Scientist: The target is a helix-turn-helix transcriptional regulator from Burkholderia.

Target sequence: LAPLRRPSPAPLRRPATTFHHHFRQLTGMSPLQYQKWIRLNEARRLMLAERLDAASAAFRVGYASPTQFNREYSRLFGNSPRRDIDSLRGGADVALSIVASY

Starting minibinder: MSEKEEIKRLLKEIKELFEEALREIKEKRLKPYAPELIMQIRMAIRLQRFVKRKRKEKKGGKKVKKEDIEGALEILEFRKAHMKRLLKKLRRE

A model of the two together, with the target as the first chain:
């Protein structure tokens, strides 16, 4: 699997370290952390809407290891993939609660 | 086009994309996409704080650094690209 790319599709006119500084300042996370956030949310969508299991969702969004996926997912969303999906199908809005804590 | 005008243009475009994405999520009941909109709100709040800080520094006699203006433009372009990708996903639902 290809490594995460920097989340800047526009031409880079300035050094990467200056971009990373402003990116953190204006988003609250590094570009790499932001790409992980997007991938984990897409995996969550795949599990909810397309009913993929956690390992399949992990591989679909670019994780080579379901163990690493589970760890990073739990860190971001506060629950394992299985528990998180069960809670969301029960009507709780866990995603909004976790994001709002930022 | 001046950098100030470019910032205003990007903010208007992002706002329009955001409103359209919100309509799609509400009409199609697409809750799993709400976190991406919430992240856009968080980034907008951080930009407002950044701008307020720079206005306070300017009133205190400091010049606004060109790097800070260029950094804000880069992040606005990043936000616009993200909103376009999100809206494309929502429309496919």
């Amino acid at each position: 699997l290809a490594p995460l790319r920097r989340p800047s599709p526009a031409p880079l006119r300035r050094p990467a370290t200056t971009f990373h500084h402003h990116f953190r300042q204006l988003t609250g996370m590094s570009p790499l952390q932001y790409q992980k956030w997007i991938r984990l949310n897409e995996a969550r969508r795949l599990m909810l809407a397309e009913r993929l299991d956690a390992a399949s969702a992990a591989f679909r969004v670019g994780y080579a290891s379901p163990t690493q996926f589970n760890r990073e997912y739990s860190r971001l969303f506060g629950n394992s993939p299985r528990r998180d999906i069960d809670s969301l199908r029960g009507g709780a809005d866990v995603a909004l609660s976790i994001v709002a804590s930022y | 086009m001046s950098e100030k005008e470019e910032i205003k243009r990007l903010l208007k475009e992002i706002k329009e994309l955001f409103e359209e994405a919100l309509r799609e999520i509400k009409e199609k009941r697409l809750k799993p996409y709400a976190p991406e909109l919430i992240m856009q709100i968080r980034m907008a709040i951080r930009l407002q704080r950044f701008v307020k800080r720079k206005r306070k520094e300017k009133k205190g006699g400091k010049k606004v650094k060109k790097e800070d203006i260029e950094g804000a433009l880069e992040i606005l372009e990043f936000r616009k690209a993200h909103m376009k990708r999100l809206l494309k996903k929502l429309r496919r639902e």

Colleague: Every structure and binding effect here is computed rather than measured.

Scientist: What do the binder mutations Lys15→Arg, Ile41→Val and Arg46→Ile do?

Colleague: Predicted affinity falls. Neither this variant nor the starting design docks convincingly, so contacts cannot say why. The start remains the incumbent.

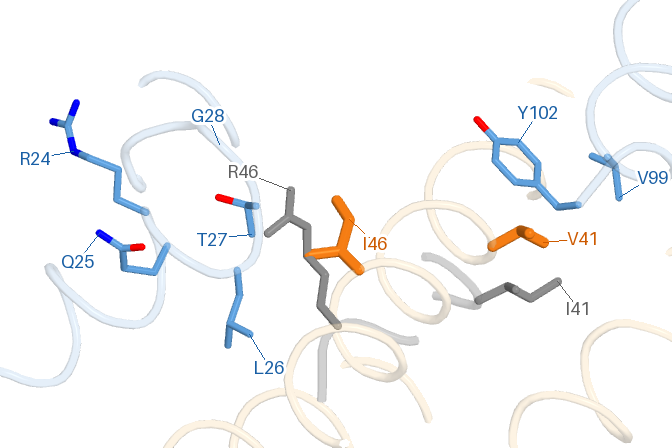
Arg46→Ile and Ile41→Val near target Leu26, Thr27, Val99 and Tyr102, with old side chains gray, new ones orange and target residues blue. The close-ups each come from a single predicted structure, whose polar contacts are dashed; the description keeps to bonds found in a majority of the models.

Scientist: And Arg46→Ile alone?

Colleague: It also underperforms in silico and is dropped. Helix 2 loses a long, charged hydrogen-bond donor, but the placement is still too uncertain to interpret.

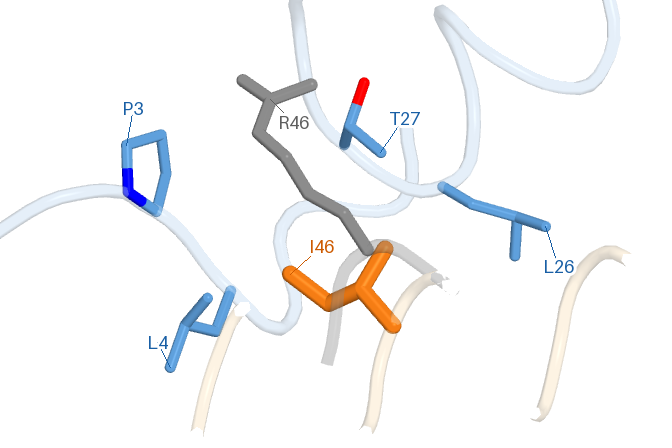
Arg46→Ile with target Leu26 and Thr27, the old binder overlaid on the new pose.

Scientist: What about Glu19→Lys, Lys31→Asp and Ile75→Val?

Colleague: The modelled interface improves, making this the incumbent. A credible pose appears, with binder Val75, in helix 3, against target Phe23 and Leu26. Binder Lys19 and Asp31 make no consistent target contact. The smaller hydrophobic side chain may fit better, or the charge swaps may act indirectly; their effects cannot be separated.

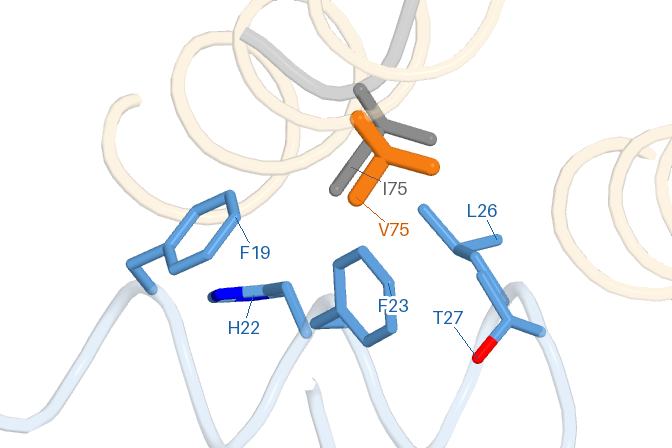
Ile75→Val with target Phe19, His22, Phe23 and Leu26.

Scientist: Next, Pro35→Tyr, Glu36→Lys and Phe78→Asp?

Colleague: Predicted affinity falls sharply, and the pose becomes unreliable. In the incumbent, Pro35 and Glu36 rest against target Trp37, and Phe78 against target Phe23 and Tyr34. Putting a charge beside those rings is plausibly costly, though any of the mutations could contribute.

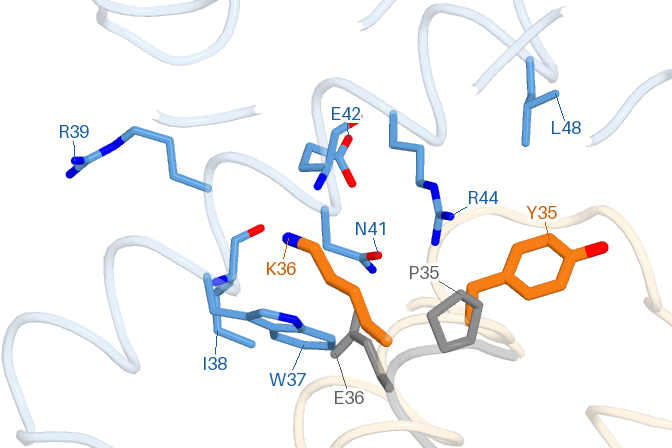
Pro35→Tyr and Glu36→Lys near target Trp37 and Asn41, overlaid on the earlier pose.

Scientist: How do Tyr33→Trp, Met43→Phe and Gly71→Trp fare?

Colleague: Far worse in silico, with no dependable docking. The incumbent's Tyr33 lies against target Arg45, its Met43 meets target Thr27 and Tyr34, and its Gly71 grazes target His22 and Leu26. Each replacement is bulkier, so crowding is a reasonable guess.

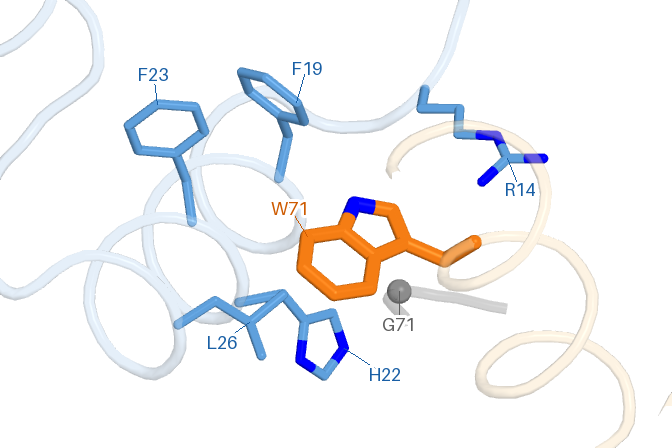
Gly71→Trp with target Phe19, His22 and Leu26.

Scientist: And Glu36→Tyr, Met39→Tyr and His82→Leu?

Colleague: The modelled interface deteriorates badly and loses its defined pose. In the incumbent, Glu36 touches target Trp37, Met39 sits among target Met29, Tyr34 and Trp37, and His82 hydrogen-bonds to target Tyr34. Leucine cannot make that bond, and the added rings may not fit.

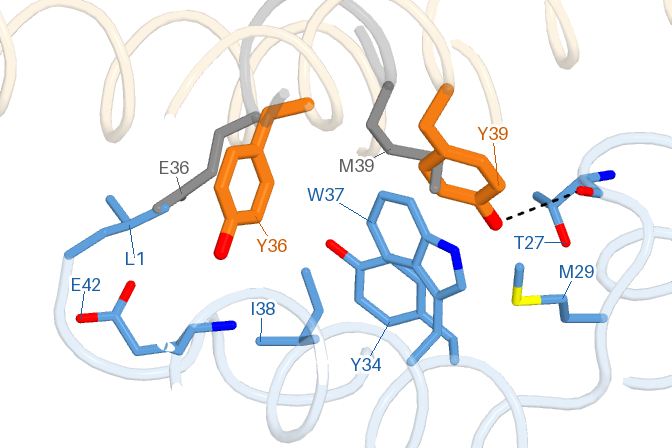
Met39→Tyr and Glu36→Tyr with target Met29, Tyr34 and Trp37.

Scientist: What follows from Glu67→Leu, Asp68→Glu and His82→Tyr?

Colleague: Predicted binding is greatly reduced, and the placement is again uncertain. Binder Glu67 brushes target His22, while binder Asp68 and His82 hydrogen-bond to target His22 and Tyr34 respectively. Glutamate and tyrosine can form such bonds too, but their longer reach may spoil the geometry.

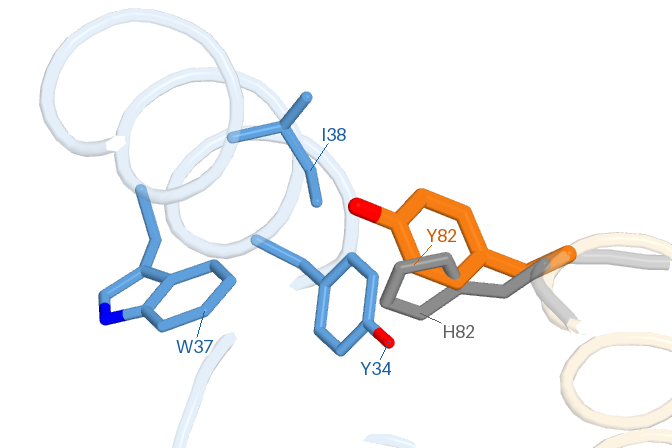
His82→Tyr near target Tyr34, Trp37 and Ile38, overlaid on the earlier pose.

Scientist: Then Leu22→Ala, Glu36→Phe and Phe78→Ala?

Colleague: They underperform heavily in silico, leaving no trustworthy pose. The incumbent's Leu22 has no regular target contact. Phenylalanine adds bulk beside target Trp37, and alanine removes the ring lying against target Phe23 and Tyr34. Position 78 is again suspect, but so is 36.

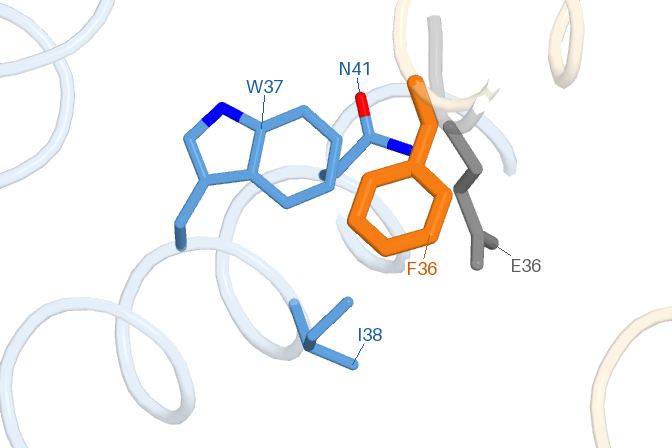
Glu36→Phe near target Trp37, Ile38 and Asn41, overlaid on the earlier pose.

Scientist: What does Pro32→Leu do on its own?

Colleague: Predicted affinity falls, so the incumbent stays. Both side chains touch target Arg45 and Leu48, and the variant even adds contacts, including a salt bridge from binder Glu93 to target Arg45. The contacts don't explain the loss; perhaps proline's rigidity helps shape this part of helix 2.

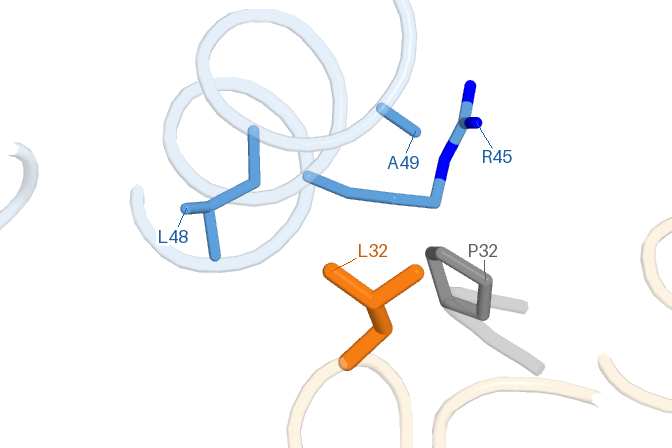
Pro32→Leu with target Arg45, Leu48 and Ala49.

Scientist: And Ala34→Val with Met39→Gly?

Colleague: Predicted affinity rises sharply, and both are carried forward. Binder Ala34 had no lasting contact, whereas valine nestles against target Ala95, Leu96 and Val99, a hydrophobic patch suited to its branched side chain. Binder Gly39 gives up methionine's packing and only skims target Trp37, which binder Glu36 no longer touches. In helix 1, binder Lys15 and Phe18 now reach target Tyr102, and binder Leu22 reaches target Ala100. Added grip, relieved crowding or both could be responsible.

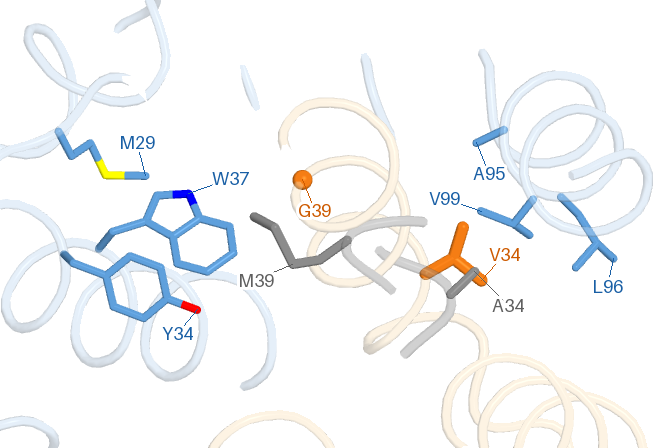
Met39→Gly and Ala34→Val with target Tyr34, Trp37, Ala95, Leu96 and Val99.

Scientist: What about Pro32→Ala and Phe78→Pro?

Colleague: The modelled interface deteriorates severely. Binder Ala32 keeps proline's contacts with target Arg45, Leu48 and Ala49. Binder Pro78, however, loses target Phe23 and Tyr34, and binder His82 stops packing against that tyrosine. Removing an aromatic ring and putting proline inside helix 3 seems the likelier cause, though this round doesn't isolate it.

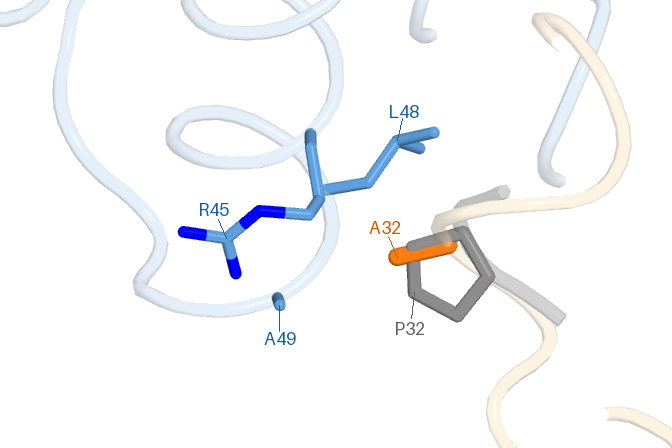
Pro32→Ala with target Arg45, Leu48 and Ala49.

Scientist: How does Leu47→Ala do?

Colleague: It outperforms the incumbent in silico and replaces it. Leucine pressed against target Leu26, while alanine hardly reaches it. Yet binder Ala72 now meets that residue, binder Val75 gains target Phe19, and binder Pro35 gains target Leu48, although binder Phe50 loses target Gln25. Trimming helix 2 here may let helix 3 settle closer.

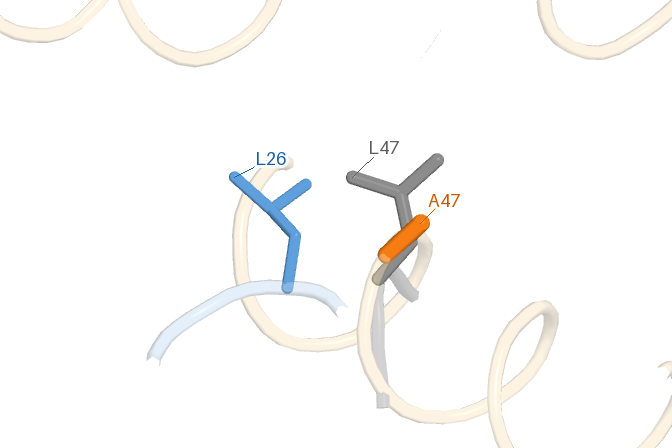
Leu47→Ala with target Leu26.

Scientist: And Lys15→Arg by itself?

Colleague: Predicted binding is essentially unchanged, so lysine stays. Both lie against target Tyr102. Arginine adds a hydrogen bond to its backbone without evident benefit, perhaps because water competes for such bonds at the chain's end.

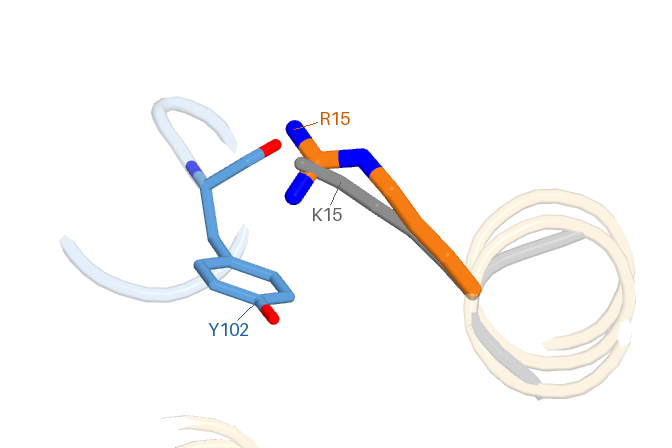
Lys15→Arg with target Tyr102.

Scientist: Next, Leu37→Val and Ala44→Ser?

Colleague: Predicted binding is reduced. Binder Leu37 reaches target Val99, but the shorter valine doesn't, while binder Ser44, like alanine, only grazes target Tyr102. Binder Phe18 also loses target Val99, and binder Tyr33 its hydrogen bond to target Arg45. These losses apparently outweigh the gains, which include a hydrogen bond from binder Gln40 to target Tyr34.

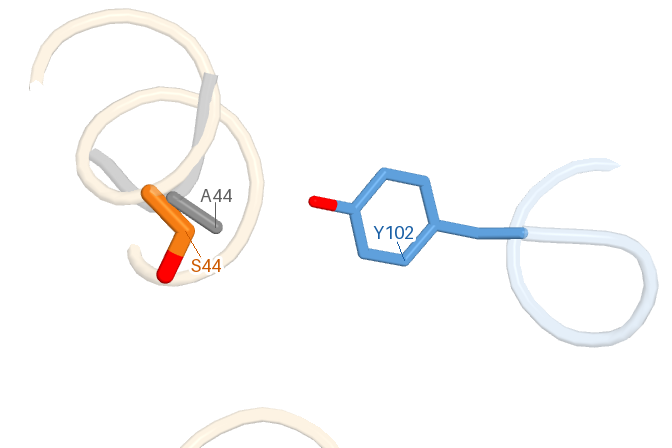
Ala44→Ser with target Tyr102.

Scientist: What happens with Lys89→Arg?

Colleague: Predicted affinity holds about level, and the incumbent stands. Either side chain forms a salt bridge from helix 3 to target Glu42 while sitting near the like-charged target Arg45, so attraction and repulsion probably balance much as before.

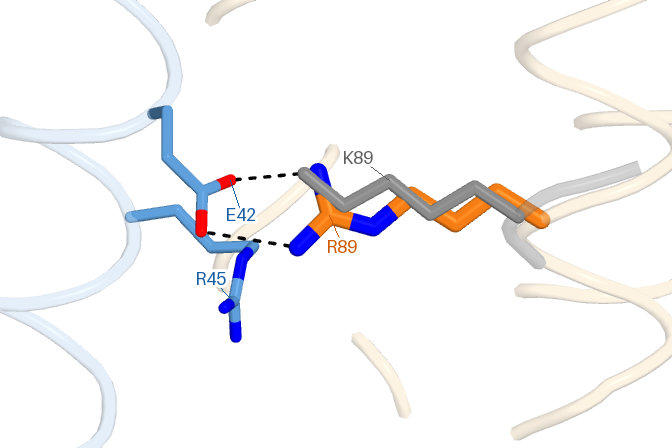
Lys89→Arg with target Glu42 and Arg45.

Scientist: And Tyr33→Asn, Glu74→His and Lys89→Phe?

Colleague: The modelled interface deteriorates drastically, and no reliable pose remains. In the incumbent, Tyr33 stacks against and hydrogen-bonds to target Arg45, Glu74 pairs with target Arg14, and Lys89 with target Glu42. Shortening the first and removing both charges plausibly undoes these anchors, though their shares are unknown.

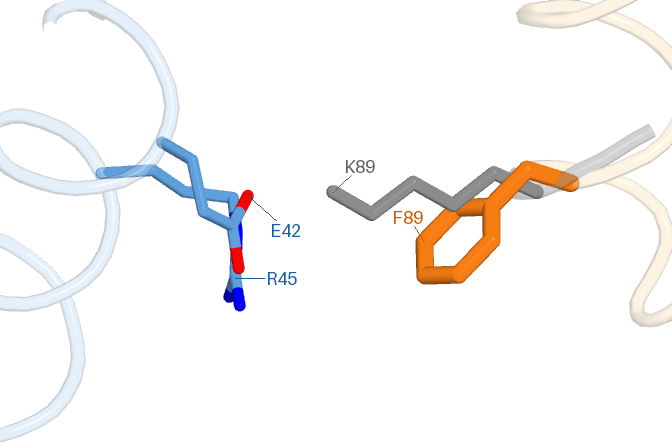
Lys89→Phe near target Glu42 and Arg45, overlaid on the earlier pose.

Scientist: Which design comes out best overall?

Colleague: The one carrying Glu19→Lys, Lys31→Asp, Ala34→Val, Met39→Gly, Leu47→Ala and Ile75→Val. It far outperforms the start in silico and has a confidently modelled interface.

Final sequence: MSEKEEIKRLLKEIKELFKEALREIKEKRLDPYVPELIGQIRMAIRAQRFVKRKRKEKKGGKKVKKEDIEGALEVLEFRKAHMKRLLKKLRRE

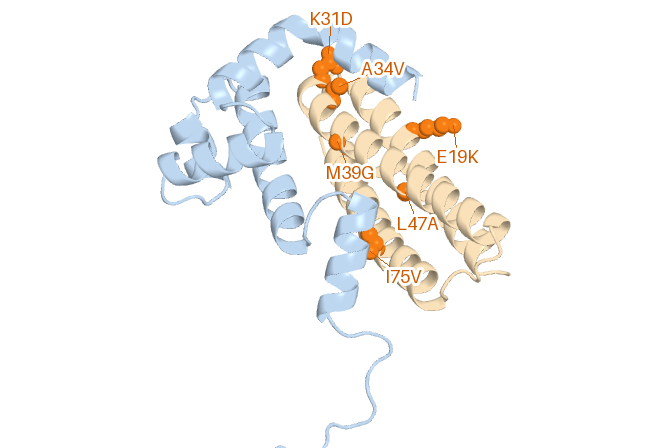
The final complex, with the target pale blue, the binder pale orange and side chains that differ from the start as orange spheres.

Scientist: So what does this target want from a binder?

Colleague: The predictions favor hydrophobic packing in two regions. Binder Phe18, Leu22, Val34, Leu37 and Ile41 cover the target's stretch from Ala95 to Tyr102. Binder Met43, Val75 and Phe78 meet the patch formed by target Phe19, Phe23, Tyr34 and Trp37. Small residues at binder positions 39 and 47 appear to leave room for that fit, and proline is preferred at 32, beside target Leu48.

Among polar contacts, they favor keeping binder Tyr33 against target Arg45, binder His82 bonded to target Tyr34, an acid at 74 for target Arg14, and lysine or arginine at 89 for target Glu42.

They disfavor removing the ring at binder position 78, shortening position 37, or adding bulky aromatics at 35, 36, 39, 43 and 71, although those warnings all come from combined mutations.